# Substitutions in a minibinder against a Schaedlerella TetR/AcrR family regulator

The target is a TetR/AcrR family transcriptional regulator from Schaedlerella, or possibly one domain of it.

Target sequence: MAGVGRTSFYRNYKEKEDIVKAYVERLFQDWVNKYKETPDLPAREVVWIVFSHFEAHRDFYTLLNERGLVYLLKDIILNLCGFNPEQEMRAAYSSAYVAFFLYGWIEVWFRRGMKDTAEELIAYLPQ

Starting minibinder: NNMSKREKRRYLRLYKKRSRRLARRARKNPSKAAVSQELLQMIERNLAQFSDDDPDVRKAKRVVRKNMRKVARLARKAAKAAAAQ

Modelled complex:
């Protein structure tokens, strides 16, 4: 019982994560897909784009936050920023630098109860 | 790029609401007019991704442009007043 239940638990848990991750990726693609081709966007515009998406889908992201699933956004943000582990070293670390800056702000924002507006966040970024 | 009609309306409503808030902020605090103008330009770029064939898109663009003109006048007035001092 326990051994079978443990094996089934891991399979079912991974399937749920994959379903949620795929759904979030589709929501992002509908909105942010064109920005994947512009790697030099100003930080203010990137923050504006991403946090506009979160606000437009606030009910869903509130549920995601309540269920402890915000960590699923990390890979999505890495992909958004163009990170690929097989890239040349400079490109890999440059895209990762941008992605982890953005993900760090995203995680803080969720931990703050999603209360800060995109306008307020942008005020802390240089032109 | 299979954004649903419902999802498109979410973004259109968001951008109209934000544009009104930014114009109100600039009117109440003219020192923030330049920042409000920049953010309204971001909204305009975001709206450019939507086709003008949709009357809801055209309406949203008109609302945003109206607020952009208000904020641009406030920004010019504030800059002129500062230069005269």
């Amino acid at each position: 019982m326990a051994g079978v239940g443990r094996t089934s638990f891991y399979r079912n848990y991974k399937e749920k994560e994959d379903i949620v991750k795929a759904y979030v990726e589709r929501l992002f693609q509908d909105w942010v897909n064109k920005y994947k081709e512009t790697p030099d966007l100003p930080a203010r515009e990137v923050v504006w784009i991403v946090f506009s998406h979160f606000e437009a889908h606030r009910d869903f992201y509130t549920l995601l936050n309540e269920r402890g699933l915000v960590y699923l956004l990390k890979d999505i943000i890495l992909n958004l920023c163009g990170f690929n582990p097989e890239q040349e070293m400079r490109a890999a670390y440059s895209s990762a630098y941008v992605a982890f800056f953005l993900y760090g702000w995203i995680e803080v924002w969720f931990r703050r109860g999603m209360k800060d507006t995109a306008e307020e966040l942008i005020a802390y970024l240089p032109q | 790029n299979n954004m649903s009609k419902r999802e498109k309306r979410r973004y259109l409503r968001l951008y109209k609401k934000r544009s009104r808030r930014l114009a109100r902020r600039a009117r109440k605090n003219p020192s923030k007019a330049a920042v409000s103008q920049e953010l309204l330009q971001m909204i305009e770029r975001n709206l450019a991704q939507f086709s003008d064939d949709d009357p809801d898109v055209r309406k949203a663009k008109r609302v945003v442009r109206k607020n952009m003109r208000k904020v641009a006048r406030l920004a010019r007035k504030a800059a002129k007043a500062a230069a005269a001092q």

All structures and binding effects described here come from computation, and none is an experimental measurement.

## Design 1: R25Y and I43M

R25Y places an aromatic ring in the binder's first helix, and I43M puts a longer, unbranched side chain in its second. The starting design has no reliable placement on the target, so neither old residue has assignable contacts.

Together, the substitutions are computed to be unfavorable. The variant also lacks a dependable pose, leaving no contacts to explain the result. The starting sequence remains the template for the next design.

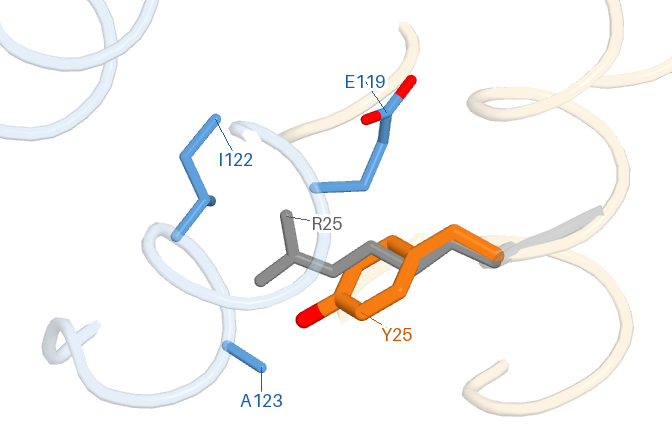
R25Y near target E119, I122 and A123, with the old binder laid onto the new pose, the old side chain in gray, the new one in orange and target residues in blue. Here and below, any dashes link polar atoms that lie close in one sampled model; the discussion ignores those that don't recur across predictions.

## Design 2: R18Q

R18Q replaces a long, positive side chain in the first helix with a shorter, neutral amide. The arginine's partners are unknown because the template's pose is uncertain.

The predicted effect is positive, and the binder now takes up a defined position. Q18 packs against target W48 and hydrogen-bonds to target S52. Glutamine probably has the right reach for the serine hydroxyl, in a space where arginine's length or charge is hard to accommodate. R18Q joins the template.

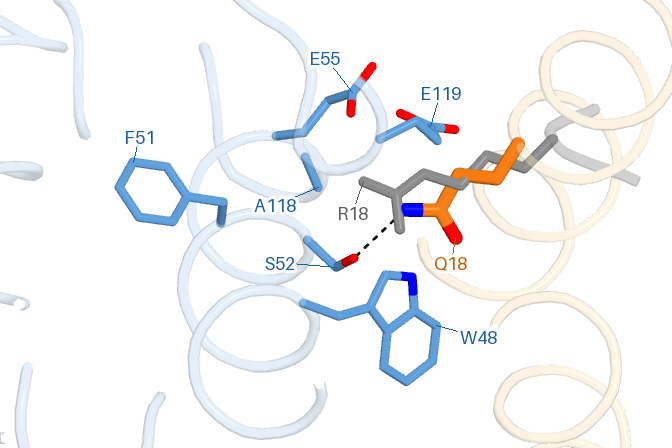
R18Q among target W48, F51, S52, E55, A118 and E119.

## Design 3: N1R and Y11T

N1R changes the binder's first residue, which only grazes target D30. Y11T shortens a first-helix tyrosine that hydrogen-bonds to target W31 and H53 and packs against W31 and A56.

This pair is predicted to weaken binding greatly, and the pose becomes unreliable. Y11T is the likelier cause, since threonine has neither the ring nor the reach of tyrosine, but this design cannot separate the substitutions. Both are dropped.

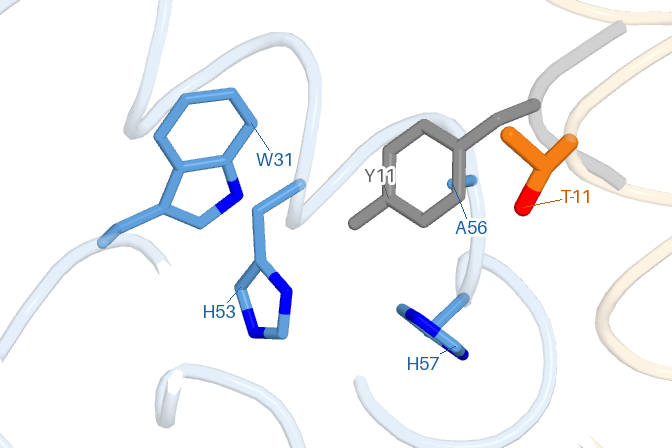
Y11T beside target W31, H53, A56 and H57.

## Design 4: V35K

V35K introduces a positive charge in the second helix, where valine makes only glancing contact with target R44 and Q127.

Predicted binding is essentially unchanged. K35 packs against target A123 and hydrogen-bonds to its backbone, but also lies near the like charge of target R44. Elsewhere, binder Y11 gains packing with target H53, while binder N46 loses it with target W31. The gains and costs may simply cancel, and the template keeps V35.

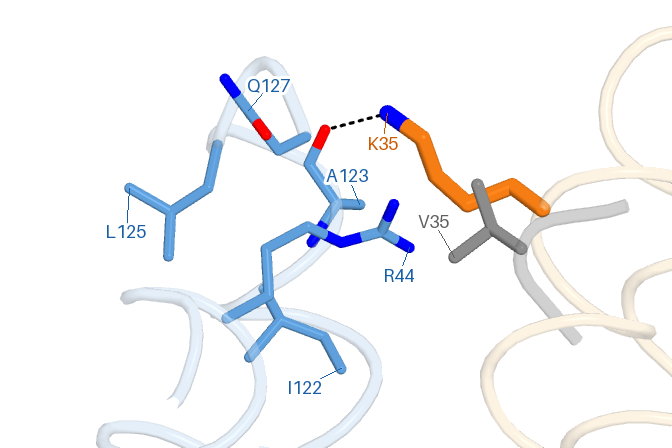
V35K with target R44, I122, A123, L125 and Q127.

## Design 5: Y11F

Y11F removes only the hydroxyl from the tyrosine that hydrogen-bonds to target W31 and H53. The ring, which rests against target W31 and A56, is preserved.

Even this small substitution is computed to be strongly unfavorable, and no trustworthy pose remains. The hydroxyl's hydrogen bonds appear to be central to locating the first helix, and aromatic packing alone does not make up for them. Y11 stays.

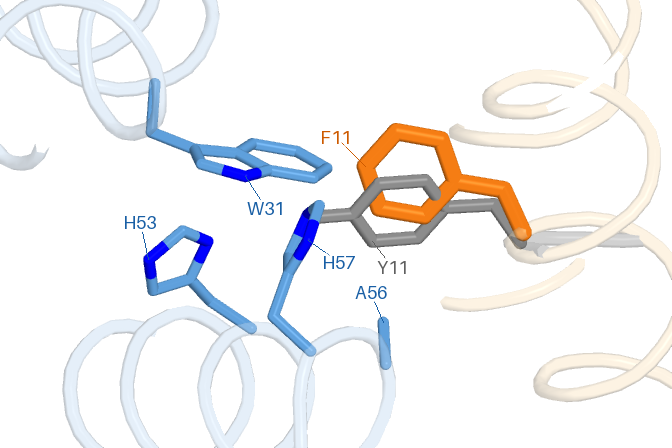
Y11F laid onto the earlier design's pose, next to target W31, H53, A56 and H57.

## Design 6: Y11A

Y11A cuts the same side chain down to a methyl group, removing the ring and hydroxyl that engage target W31, H53 and A56.

The substitution is expected to hurt badly, and again the binder has no reliable placement. Alanine suits a helix, so the missing interactions are a more plausible cause than a disturbed fold. Threonine, phenylalanine and alanine all lack a hydroxyl held at the end of a ring, and the template retains tyrosine.

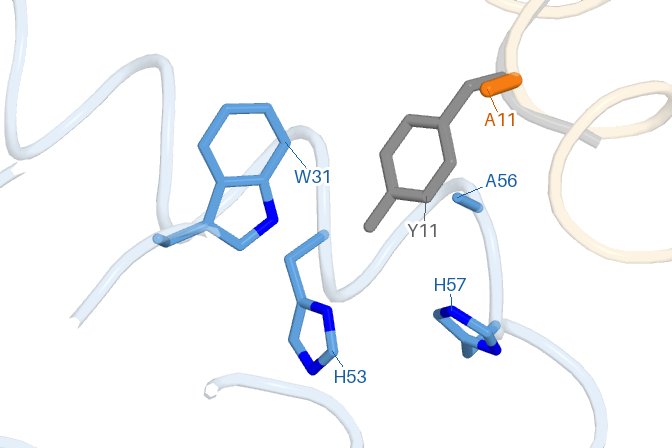
Y11A laid onto the earlier design's pose, with target W31, H53, A56 and H57.

## Design 7: E38T

Binder E38, in the second helix, forms a salt bridge with target R44. E38T exchanges it for a short, uncharged side chain.

The predicted effect is strongly negative, with the pose no longer well defined. The salt bridge probably anchors the second helix, and threonine offers neither the charge nor the length to maintain it. Its branching near the backbone may also suit the helix less well. E38 is kept.

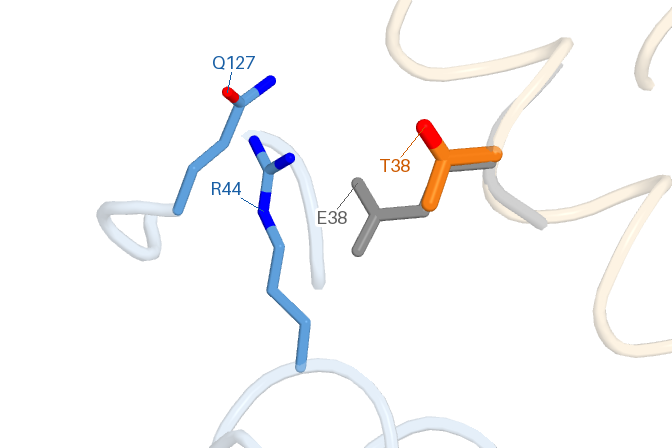
E38T laid onto the earlier design's pose, near target R44 and Q127.

## Design 8: Y15I and Q49E

Y15I replaces a first-helix ring that packs against target W48. Q49E adds a negative charge in the second helix, where glutamine just brushes target K34.

The combination is predicted to weaken binding sharply and leaves the placement uncertain. Glutamate would seem compatible with a nearby lysine, so suspicion falls on the loss of aromatic packing against the tryptophan, although neither substitution is tested alone. The template is unchanged.

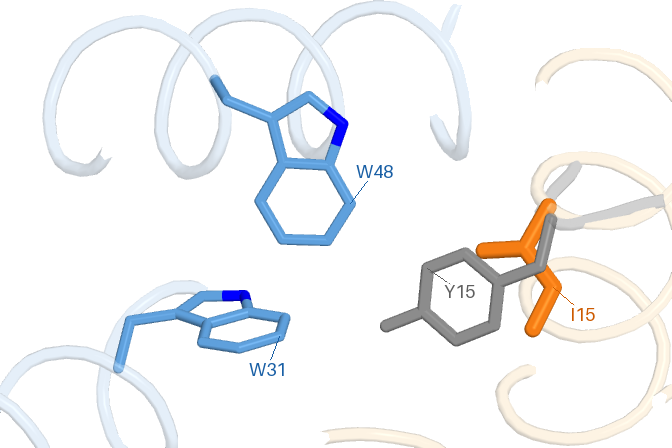
Y15I laid onto the earlier design's pose, beside target W31 and W48.

## Design 9: L14I

Binder L14 lies in the first helix against target S52, E55 and A56. L14I keeps its size and hydrophobicity but moves the branch closer to the backbone.

The computed effect is neutral. I14 still packs against target E55 and A56, though no longer against S52. Binder Y11 picks up packing with target H53, and binder R21 loses its salt bridge to target E55. The site seems tolerant of either shape, and leucine stays in the template.

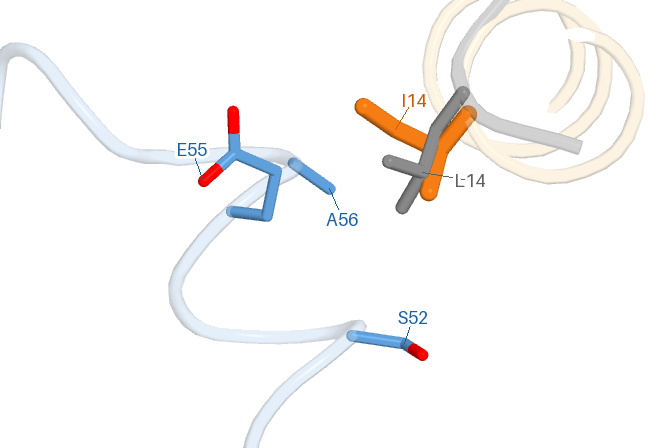
L14I facing target S52, E55 and A56.

## Design 10: L39G and N46Q

Both substitutions lie in the second helix. L39G removes a side chain that packs against target W48, E119 and I122. N46Q lengthens one that packs against target W31 and W48 and hydrogen-bonds to K34.

The pair is predicted to strengthen binding. G39 has only marginal contact with target W48 and I122, and Q46 lightly touches target W31, Y35, W48 and I49. However, binder E38 now packs against target R44, and binder Q49 against target W31.

The thinner contacts at the substituted positions do not explain the gain, and glycine usually destabilizes a helix. Removing leucine may let the helix settle differently, but neither substitution can be credited alone. Both enter the template.

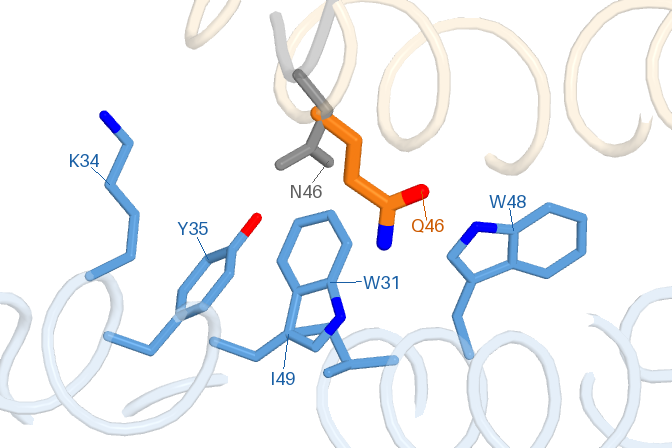
N46Q among target W31, K34, Y35, W48 and I49.

## Design 11: Q18R and R25K

Q18R restores the starting arginine where glutamine packs against target W48 and hydrogen-bonds to S52. R25K, farther along the first helix, shortens a residue that packs against target E120 and forms a salt bridge with it.

These substitutions are computed to be highly unfavorable, and the binder loses its defined pose. Every design with R18 has lacked a reliable placement, which points to the reversion. Lysine preserves the charge at position 25, though a contribution from it cannot be excluded. Q18 and R25 remain.

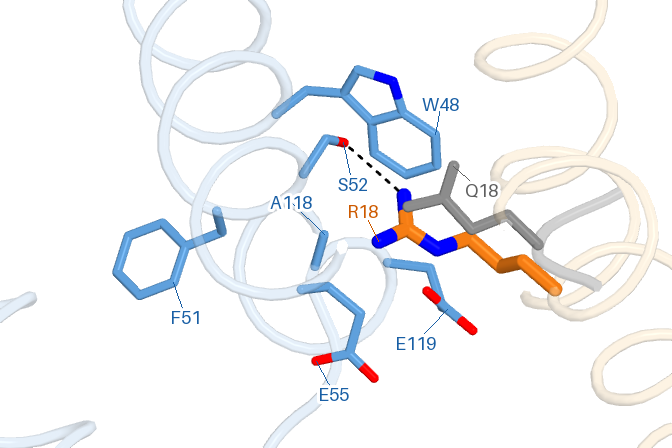
Q18R with target W48, F51, S52, E55, A118 and E119.

## Design 12: E7L and G39E

E7L makes a first-helix position hydrophobic where glutamate hydrogen-bonds to and packs against target H57. G39E adds an acidic side chain where glycine barely reaches target W48 and I122.

The predicted effect is large and negative. The binder adopts a different pose, in which neither L7 nor E39 keeps a steady contact with the target. Leucine cannot reproduce the hydrogen bond, and glutamate at position 39 would, in the template's pose, bring charge toward a largely hydrophobic patch. Either could be responsible, and neither is carried forward.

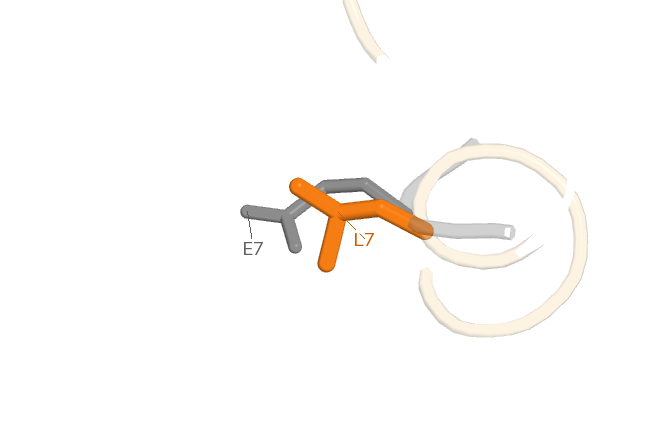
E7L with the old binder laid onto the new pose, where no target residue is near enough to be drawn.

## Design 13: L14T

L14T puts a smaller, polar side chain in place of the leucine that lies against target S52, E55 and A56.

This substitution is expected to help. T14 keeps the packing against target E55 and A56. One helical turn away, binder Q18 gains a hydrogen bond to target E55 and gives up its packing against target W48.

Isoleucine has the same branching and brings no predicted gain, so threonine's smaller size or polarity is the likelier advantage, perhaps by making room for Q18 to reach the glutamate. T14 becomes part of the template.

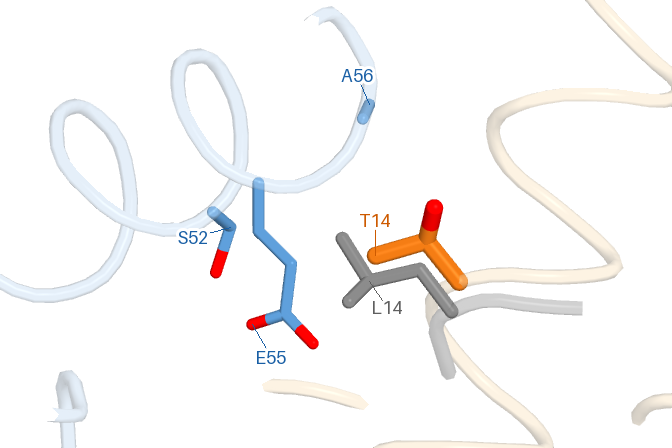
L14T against target S52, E55 and A56.

## Design 14: T14W

T14W installs the largest side chain at the same position, where threonine touches target E55 and A56.

The substitution makes little difference to predicted binding, although the contacts change considerably. W14 spreads across target W48, S52, E55 and A56, and binder Q46 gains a hydrogen bond to target S52. Meanwhile, binder Q18 loses its hydrogen bonds to target S52 and E55, and binder R21 its salt bridge to E55. Broader packing apparently compensates for the displaced polar interactions. The template keeps T14.

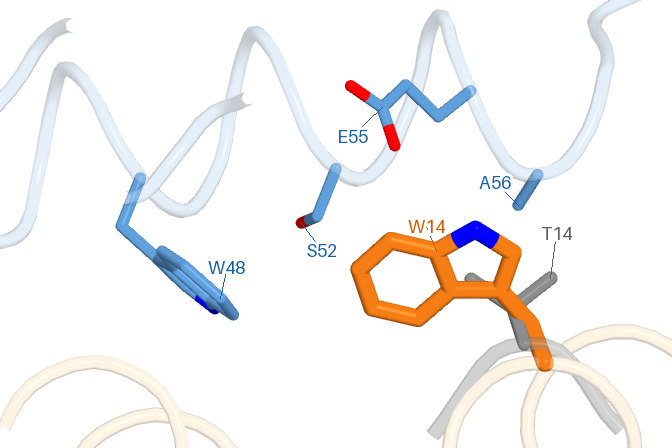
T14W with target W48, S52, E55 and A56.

## Design 15: E38D and G39R

E38D shortens the acid that forms a salt bridge with target R44. G39R adds a long, positive side chain next to it, where glycine only skims target W48.

Binding is predicted to weaken severely, and the placement becomes unreliable. Aspartate may fall short of target R44, while the new arginine could crowd the interface or repel that same residue. The result fits the earlier sensitivity of position 38, but does not show which substitution matters more. Both are discarded.

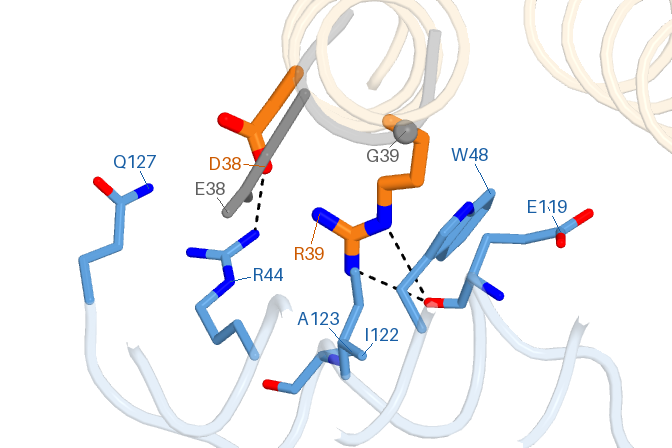
G39R and E38D near target R44, W48, E119, I122, A123 and Q127.

## Design 16: R21H

Binder R21, in the first helix, forms salt bridges with target E55 and E119 and packs against T117 in a target loop. R21H replaces it with a shorter, mostly neutral ring.

The substitution is computed to be unfavorable. H21 makes only faint contact with target T117 and E119. Binder E7 loses its hydrogen bond to target H57, binder Q18 its hydrogen bond to target E55, and binder R10 its packing against target A56. Binder Q46 does gain packing against target I49.

Arginine's reach and charge probably let it span the acidic patch and steady the rest of the helix. R21 is retained.

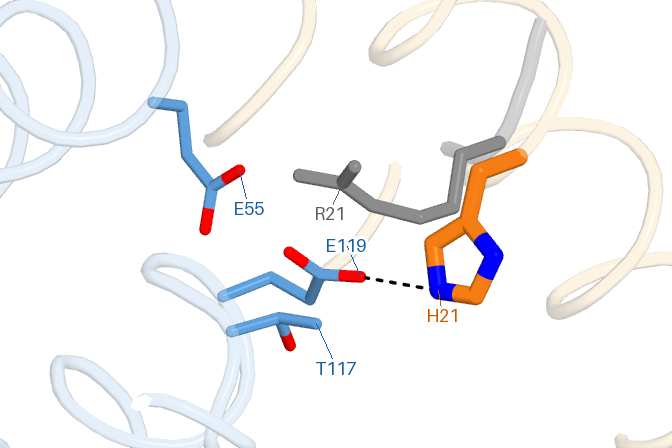
R21H beside target E55, T117 and E119.

## Design 17: N29D and V35T

N29D adds a negative charge in the loop between the binder's helices, at a position with no lasting target contact. V35T puts a hydroxyl on a second-helix residue that grazes target E119 and I122.

The predicted effect of the pair is positive. D29 still has no steady partner on the target, and T35 only lightly touches target R44, so direct contacts do not account for the gain. An effect on the loop or on the binder's strongly positive charge is possible. Both substitutions are kept, with their separate contributions unresolved.

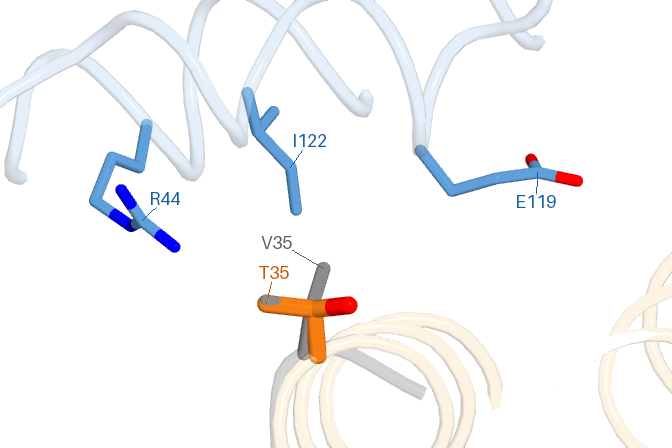
V35T near target R44, E119 and I122.

## The final design

Design 17 is the best overall, carrying L14T, R18Q, N29D, V35T, L39G and N46Q. It is predicted to bind far more strongly than the starting design, and its modelled interface is well defined.

Final minibinder: NNMSKREKRRYLRTYKKQSRRLARRARKDPSKAATSQEGLQMIERQLAQFSDDDPDVRKAKRVVRKNMRKVARLARKAAKAAAAQ

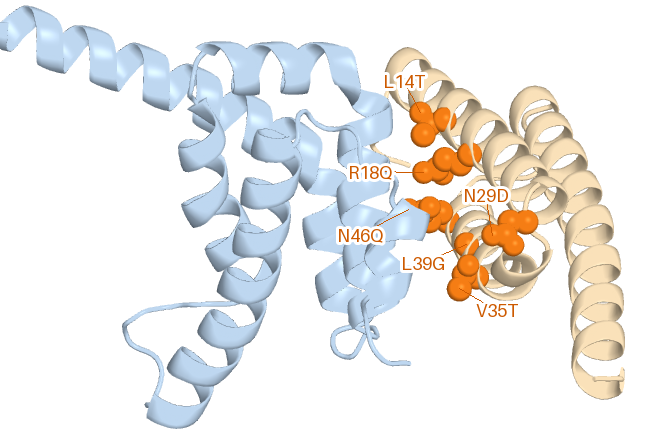
The final complex, with the target in pale blue, the binder in pale orange and side chains that differ from the start as orange spheres.

## What the predictions favor for this target

On the binder's first helix, the predictions favor precisely placed polar groups. Position 11 needs tyrosine, which in the final model hydrogen-bonds to target H53 and packs against A56. Position 18 favors glutamine for target S52 and E55, and position 21 favors the long, positive arginine for target E55 and E119. Position 14 is more tolerant, with threonine preferred to leucine and tryptophan about level with threonine. Binder E7, at target H57, and Y15, which meets target W48 earlier in the series, are worth preserving, though each is changed only alongside another residue.

On the second helix, the predictions favor glutamate at position 38, paired with target R44. In the final model, binder M42 and I43 join L22 from the first helix in covering target W48, and binder R45 forms a salt bridge with target E45. Binder M3, R10, R25 and Q49 add packing against target D30, A56 and H57, E119, and K34, respectively. None of these supporting residues is tested individually. Binder G39 with Q46, and D29 with T35, are favored only as pairs.

The predictions argue against losing the tyrosine hydroxyl at binder position 11, placing arginine at 18, putting histidine at 21, or giving up glutamate at 38. Large, charged residues at position 39 also call for caution, since both designs containing one are computed to be strongly unfavorable, although each carries a second substitution.